The starting design is a nanobody (VHH) that sits against a thioredoxin domain-containing protein from Bacilli, using all three CDRs and part of its framework.

Target sequence: MEPFKELPNMNEIEAFVLNHKLAFLFISKPNCSVCHSLLPQIKTVMKQYPQIKTGQVNTDHVPEIAGRYNIFTVPVLILFYQGKEYLREARFVPIAPFNEKIKRIVDGVNN

Starting nanobody: QVQLQESGGGLVQAGGSLRLSCAASGTDFSDADFGWYRQAPGKEREFVAAIDYLGSTNYADSVKGRFTISRDNAKNTVYLQMNSLKPEDTAVYYCAVQFYSRGLGTWVSYWGQGTQVTVSS

The predicted pose of the binder on its target:
Amino acid sequence: MEPFKELPNMNEIEAFVLNHKLAFLFISKPNCSVCHSLLPQIKTVMKQYPQIKTGQVNTDHVPEIAGRYNIFTVPVLILFYQGKEYLREARFVPIAPFNEKIKRIVDGVNN
Amino acid sequence: QVQLQESGGGLVQAGGSLRLSCAASGTDFSDADFGWYRQAPGKEREFVAAIDYLGSTNYADSVKGRFTISRDNAKNTVYLQMNSLKPEDTAVYYCAVQFYSRGLGTWVSYWGQGTQVTVSS
């Protein structure tokens, strides 16, 4: 699967979350400047963790995601382990603390 | 303990207006984002509107121009002004809040119990 492939509907999003041990969603919309500046930085971080499968969701294309995953504003980043939410970030995402949180979860899952 | 209490729902004729209120209690909400969601019978819950801690708003396309979200930080209350109501706006409307929990080290969210809005043709 291409990293950060856009997931075009709720069925594919739910399948993505359930079919991967570690699944990561980057949730955004086209007219979000914070999203555009953040995504390249998140891509760089997530390259360190090839065991995490990554996808992105455009809320203009999948408006029902807001009710399913409690999306208030964008960007929202969610890491799932075995279909359950383990980490959520919203609005402002400092990269170093984000990476430390991901690393702790990855290390905990392997132990 | 965080609590959200919605009020202001009811029966209204198409073209009419309602104002929903959501009173929040139990913590400091100065850095919280609030939103309104709705769920019609047999459908998934859907996003209606959100207002972030700085007052910036976002709306579902289906309600833009008709609905207005606002907040009163002194009262910890969020409002949804609904104008030009249509039968398809009939749903249970839920208030929701999210904020960063320093104790848990993550973003958390809480939901109200909902208030019924019924729009008759």

Every structure and every change in binding described here comes from prediction, not experiment. Residues are numbered sequentially along each chain, not by an antibody scheme.

The nanobody's Y37, A50, A96 and Q98 gather around F72, in a target loop. Its framework residues Y37, F47 and W111 rest on the target's G67, A66 and N70, respectively. Target R91 meets the backbone of binder D31, the carboxylate of D33 and the ring of Y53, which also touches target F92. From CDR3, W107 lies along the target's R88 to R91, and Y100 hydrogen-bonds to target K101.

## Round 1: F34L

F34L, in CDR1, outperforms the starting design in silico. Both phenylalanine and leucine only graze target F72, so the visible gains lie elsewhere. Binder Y37 acquires hydrogen bonds to the target's N70 and A66 backbone, and binder F47 settles against target G67. The smaller side chain may let the framework seat more closely. This variant becomes the parent sequence.

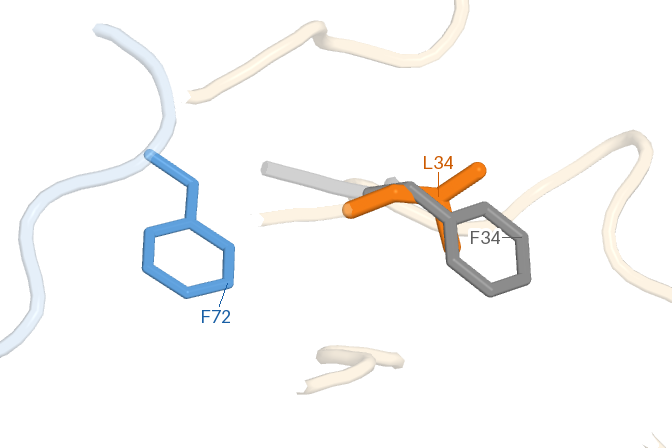
F34L beside target F72, with the old side chain in gray, the new one in orange and the target in blue. These views use one predicted model apiece and draw its polar contacts as dashes; a bond that most other predictions lack is treated as absent in the text.

## Round 2: A50S and Y53S

The CDR2 pair A50S and Y53S is predicted to be harmful. S50 still lies against target F72, but S53 gives up the tyrosine's contact with target R91. The binder also loses the hydrogen bond from D31 to R91, among other contacts, and new polar contacts from the framework do not compensate. A weaker hold on R91 is a plausible cause, as is a hydroxyl beside F72. The parent sequence stays.

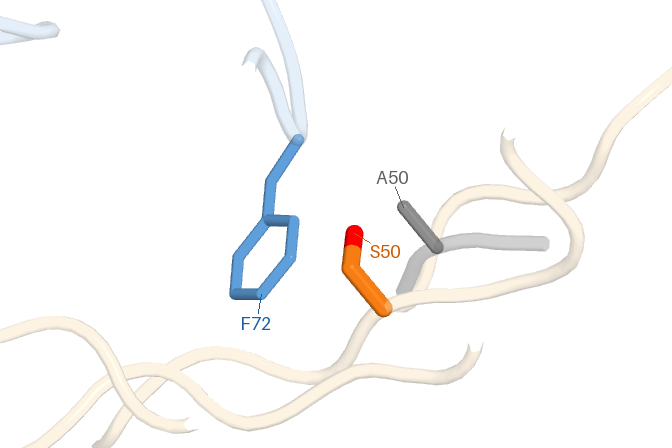
A50S next to target F72.

## Round 3: L34G, G35I and N58A

With L34G and G35I in CDR1 and N58A in CDR2, the design underperforms badly in silico. Previously, L34 and G35 brush target F72 and N58 brushes target A66; now the nanobody cannot be placed reliably. Such light contacts explain little, though removing a leucine and adding a branched neighbour could disturb the nanobody's own packing. All three are dropped.

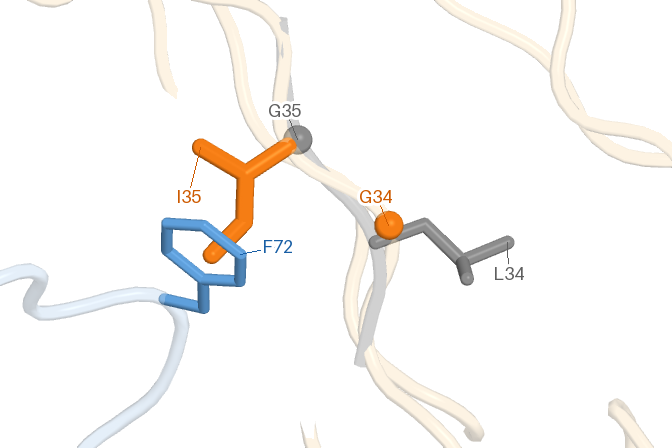
G35I and L34G near target F72, with the variant overlaid on the parent's pose.

## Round 4: G105E

G105E, in CDR3, is predicted to be helpful. The glycine offers a backbone hydrogen bond to target K101, whereas glutamate forms a salt bridge with target R104. An acid suits this basic stretch of helix and probably accounts for the gain. Binder N58 also picks up a hydrogen bond to the target's F72 backbone, while binder D33, Y37 and F47 each shed a contact. E105 joins the parent sequence.

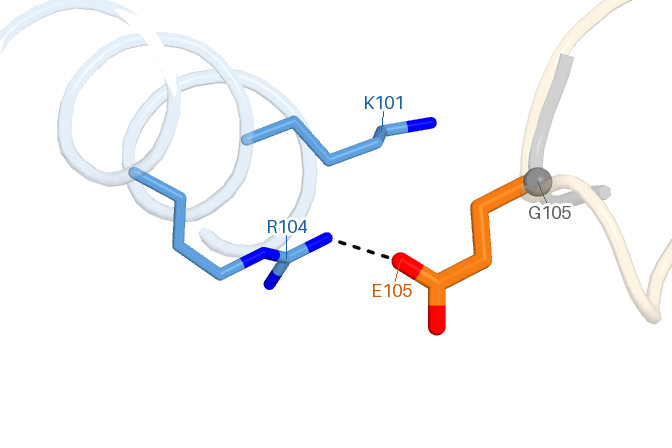
G105E with target K101 and R104.

## Round 5: W107G

The CDR3 mutation W107G is predicted to be very harmful. Tryptophan covers the target's R88, E89, A90 and R91, and its backbone hydrogen-bonds to that of R88. With glycine, no convincing complex emerges. Glycine could in principle make the same backbone bond, so the likely costs are the missing indole surface and a floppier loop. W107 stays.

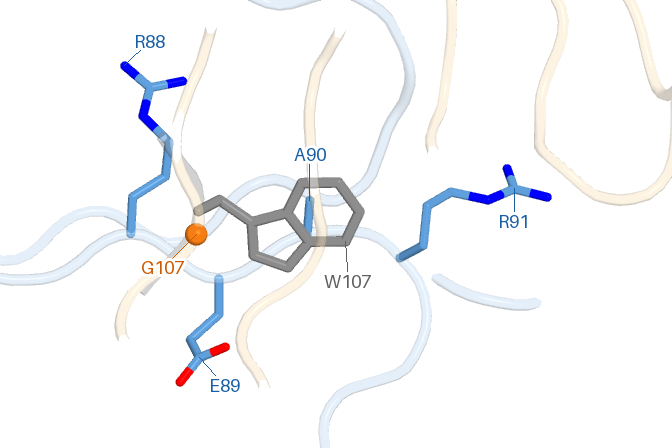
W107G against target R88, E89, A90 and R91.

## Round 6: L54R, G103L and W107G

Combining L54R in CDR2 with G103L and W107G in CDR3 underperforms by a wide margin in silico. Neither L54 nor G103 has a lasting contact with the target in the parent, and the variant has no dependable binding mode. Losing the tryptophan suffices to do this, as round 5 shows, so we learn little about the other two. None is kept.

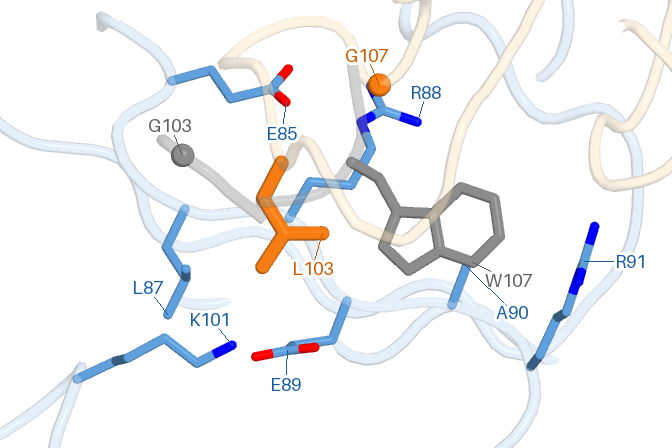
W107G and G103L overlaid on the parent's pose, with target E85, L87 to R91, and K101.

## Round 7: G35T

On its own, G35T in CDR1 is predicted to be strongly harmful. The glycine just reaches target F72, and with threonine the docking becomes uncertain. There may be no room for a branched side chain beside that ring, which would also fit the isoleucine in round 3. The parent sequence keeps its glycine.

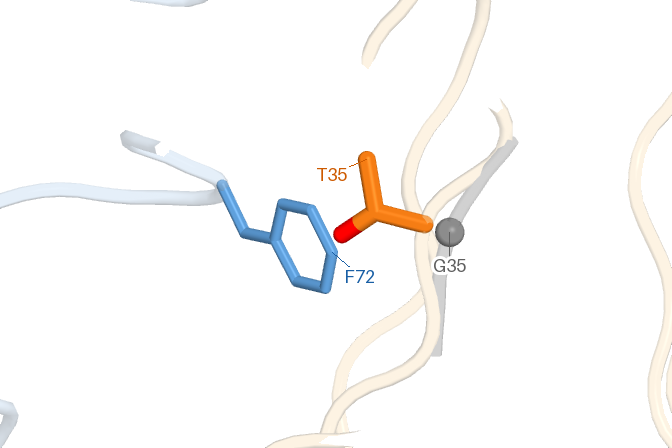
G35T beside target F72, superimposed on the parent's pose.

## Round 8: D33E, E105D and T106W

D33E in CDR1, together with E105D and T106W in CDR3, underperforms severely in silico. In the parent, D33 touches target F72 and pairs with target R91, E105 pairs with target R104, and T106 hydrogen-bonds to the target's R88 backbone. The variant has no trustworthy placement and is set aside. Both acids keep their charge, so altered reach or the bulky tryptophan could be responsible.

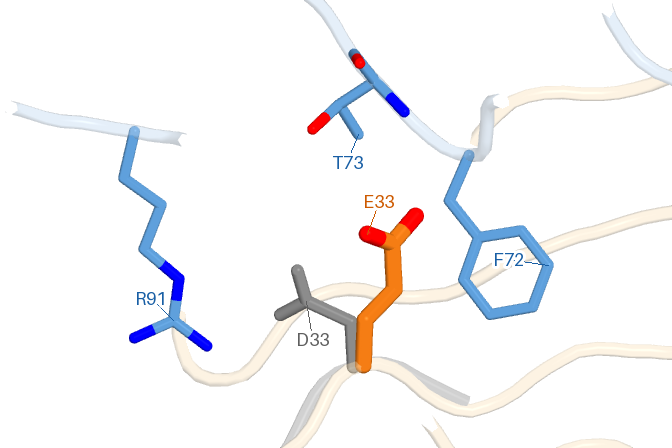
D33E overlaid on the parent's pose, with target F72, T73 and R91.

## Round 9: L34H, Y53R and T106Y

L34H, Y53R and T106Y, one in each CDR, are predicted to be very harmful together. They replace a light touch on target F72, packing against target R91 and a hydrogen bond to the target's R88 backbone, and no clear interface remains to inspect. An arginine facing R91 could be repelled, but a polar histidine or a large tyrosine might fit just as poorly. The parent sequence is unchanged.

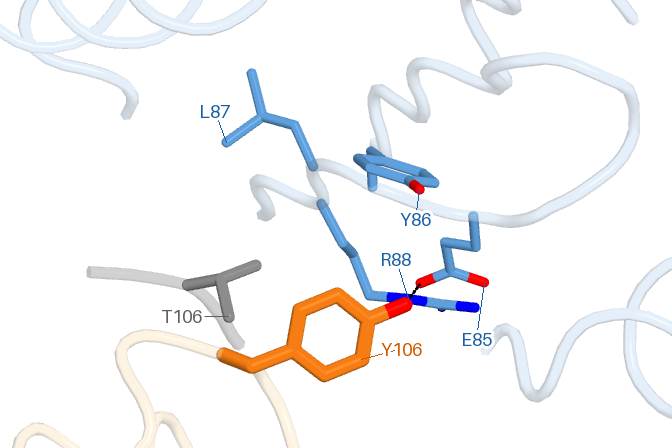
T106Y near target E85, Y86, L87 and R88.

## Round 10: Y53F, Q98L and E105L

A variant carrying Y53F in CDR2 and Q98L and E105L in CDR3 greatly underperforms in silico. Its position on the target is unresolved. Phenylalanine keeps a ring that could meet target R91, but leucines cannot reproduce Q98's hydrogen bond to the target's N70 backbone or E105's salt bridge to target R104. Those polar losses are the likelier causes, though neither is isolated. The set is discarded.

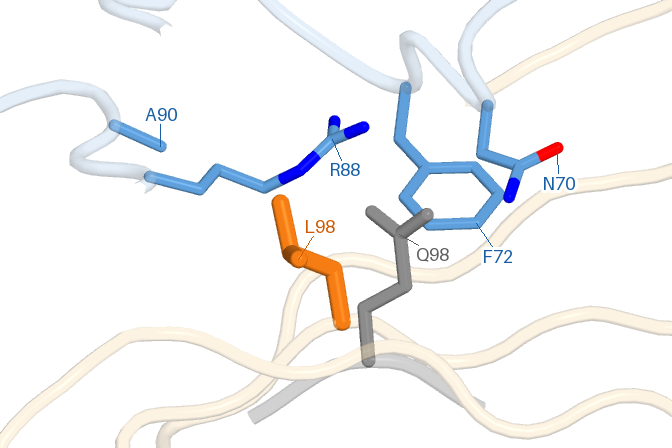
Q98L among target N70, F72, R88 and A90.

## Round 11: D52T and L54R

D52T and L54R, both in CDR2, outperform the parent sequence in silico. Position 52 only skims target T73 before and after, and position 54 makes no stable contact either way, so the contacts don't explain the gain. The pair makes CDR2 more positive and removes a hydrophobic side chain, either of which might matter. Both mutations are carried forward.

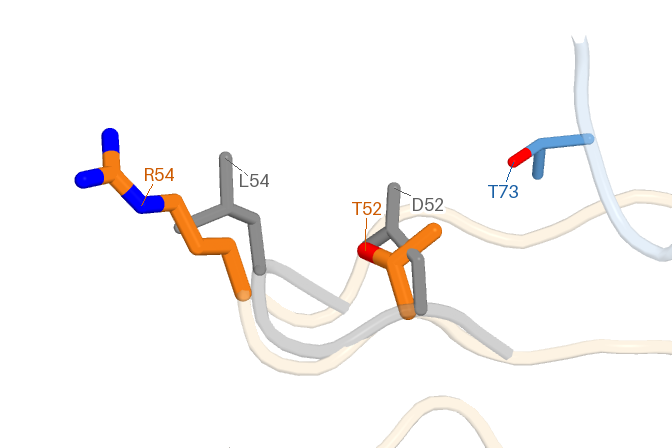
D52T and L54R with target T73.

## Round 12: A32W, F99L and S109T

A32W in CDR1, with F99L and S109T in CDR3, is predicted to be helpful. As before, position 32 grazes target R91, 109 grazes target N70, and 99 has no regular partner. Binder Y37 gains packing against target A66, while binder D31 loses a salt bridge to R91 and binder D33 and F47 come away from target F72. These shifts offer no clear explanation, and no single mutation can take the credit. All three enter the parent sequence.

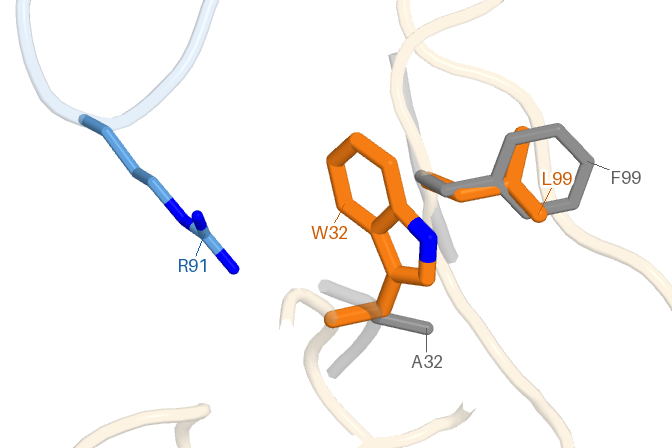
A32W and F99L with target R91.

## Round 13: Q98M

Q98M, in CDR3, underperforms heavily in silico. Glutamine both leans on target F72 and hydrogen-bonds to the target's N70 backbone; the methionine variant finds no reliable fit. Methionine is similar in size but lacks the amide, which suggests that the hydrogen bond matters and agrees with the leucine in round 10. Q98 is retained.

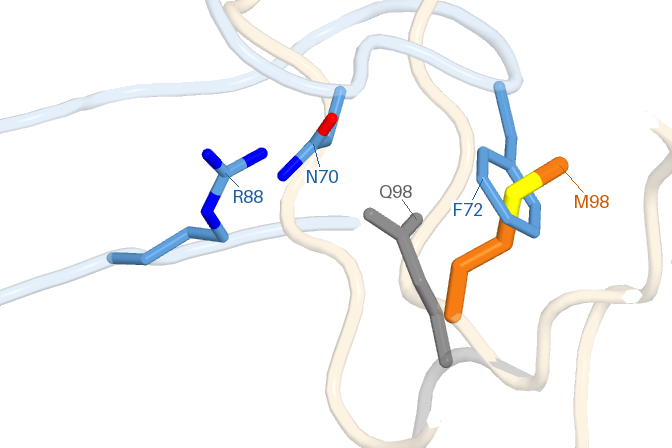
Q98M superimposed on the parent's pose, with target N70, F72 and R88.

## Round 14: Y100E

The prediction for Y100E, in CDR3, is that it is very harmful. The tyrosine's hydrogen bond to target K101 becomes a salt bridge, but the new carboxylate also lands near target E89, and binder Y37 loses its packing on target A66. Repulsion from E89, perhaps with the loss of the ring, seems to outweigh the new ion pair. The tyrosine stays.

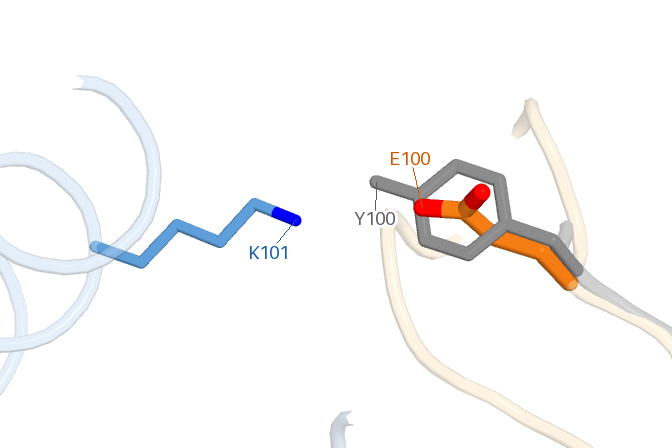
Y100E beside target K101.

## Round 15: D33L

With D33L in CDR1, the design underperforms sharply in silico. Aspartate forms a salt bridge with target R91, and the leucine variant cannot be docked with any certainty. Leucine has a similar shape but no charge, so the arginine probably needs an acidic partner here. The mutation is not kept.

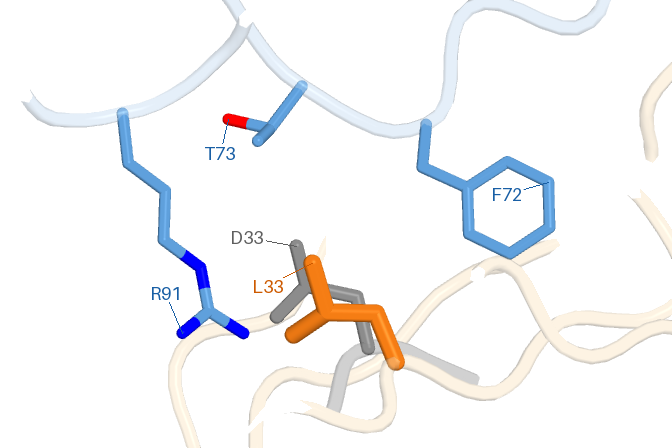
D33L overlaid on the parent's pose, near target F72, T73 and R91.

## Round 16: Y53P and E105H

Y53P in CDR2 and E105H in CDR3 are predicted to be highly harmful as a pair. Proline still touches target R91, and histidine preserves a backbone hydrogen bond to target K101, but the salt bridge to target R104 is gone. A new one between binder E44 and target R68 does not rescue the design. The lost charge pair fits round 4, although proline could also strain CDR2. Neither is adopted.

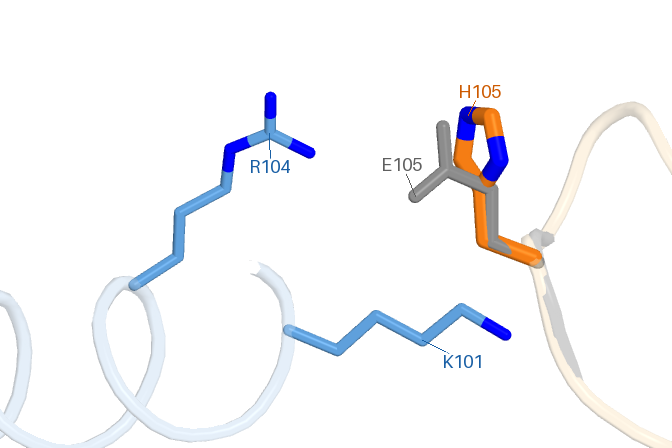
E105H with target K101 and R104.

## Round 17: W107D

W107D, in CDR3, underperforms drastically in silico. The tryptophan's broad contact with the target's R88 to R91 gives way to an ill-defined complex. Arginines nearby might seem to invite an acid, but aspartate is too small to cover this surface, which also includes E89. As with glycine, losing the ring is the simplest reading, and W107 remains.

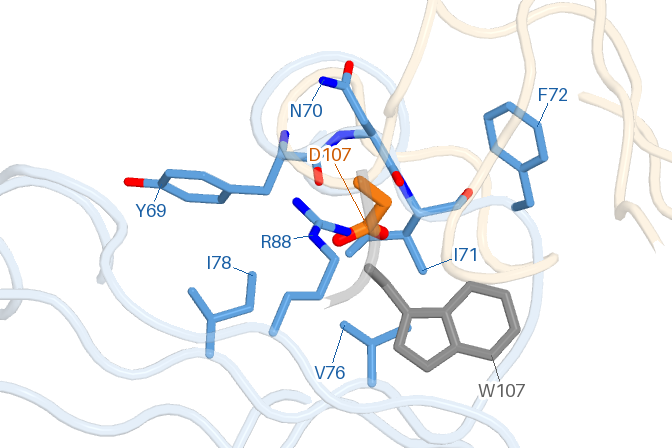
W107D laid onto the parent's pose, with target Y69 to F72, V76, I78 and R88.

## Round 18: Q98E, G103L and E105L

The CDR3 mutations Q98E, G103L and E105L are together predicted to be very harmful. No credible arrangement on the target results. Glutamate cannot donate glutamine's hydrogen bond to the target's N70 backbone, and L105 cannot pair with target R104. G103 has no persistent contact to lose, though leucine could restrict the loop. The effects cannot be separated, and the parent sequence stands.

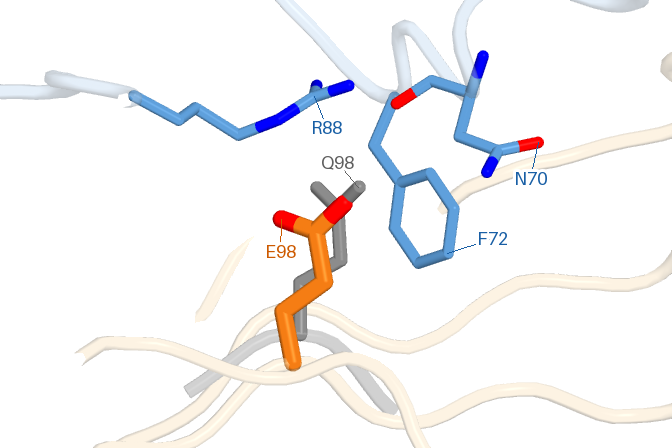
Q98E overlaid on the parent's pose, with target N70, F72 and R88.

## The resulting design

The best design is the one from round 12, carrying A32W, F34L, D52T, L54R, F99L, G105E and S109T. It far outperforms the starting nanobody in silico, and its interface is modelled with confidence.

Final sequence: QVQLQESGGGLVQAGGSLRLSCAASGTDFSDWDLGWYRQAPGKEREFVAAITYRGSTNYADSVKGRFTISRDNAKNTVYLQMNSLKPEDTAVYYCAVQLYSRGLETWVTYWGQGTQVTVSS

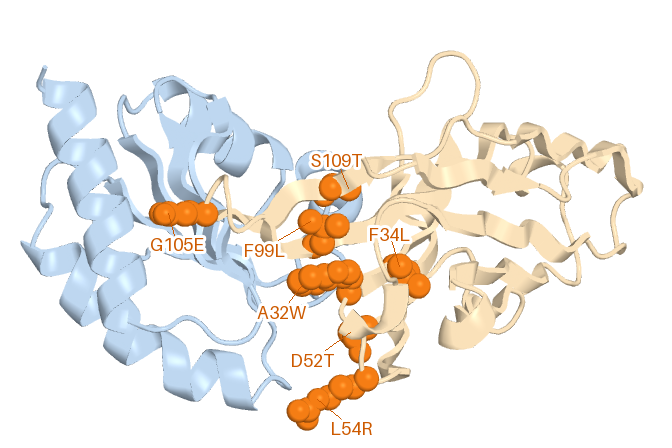
The whole final complex, with the target in pale blue, the binder in pale orange and side chains that differ from the start as orange spheres.

## What this target wants

The predictions favor a binder that surrounds target F72 while hydrogen-bonding to the nearby backbone. Binder Y37, A50 and Q98 supply the packing, and Y37, N58 and Q98 the hydrogen bonds. Position 98 does best with its amide, and position 35 with glycine. Along the target's R88 to R91, the favored arrangement is a tryptophan at binder position 107 and an aspartate at 33 to meet R91. Binder Y53 and T106 also contact this stretch, though neither is tested alone. At the target's basic helix, the models prefer a neutral tyrosine at binder position 100 for K101 and a glutamate at 105 for R104.

They disfavor shrinking W107, putting a branched residue at 35, replacing D33 or Q98 with a hydrophobic side chain, and placing an acid at 100, close to target E89. Apart from G105E, the predicted gains come from positions with little or no direct contact, so the favored approach is to preserve the central contacts and vary the residues around them.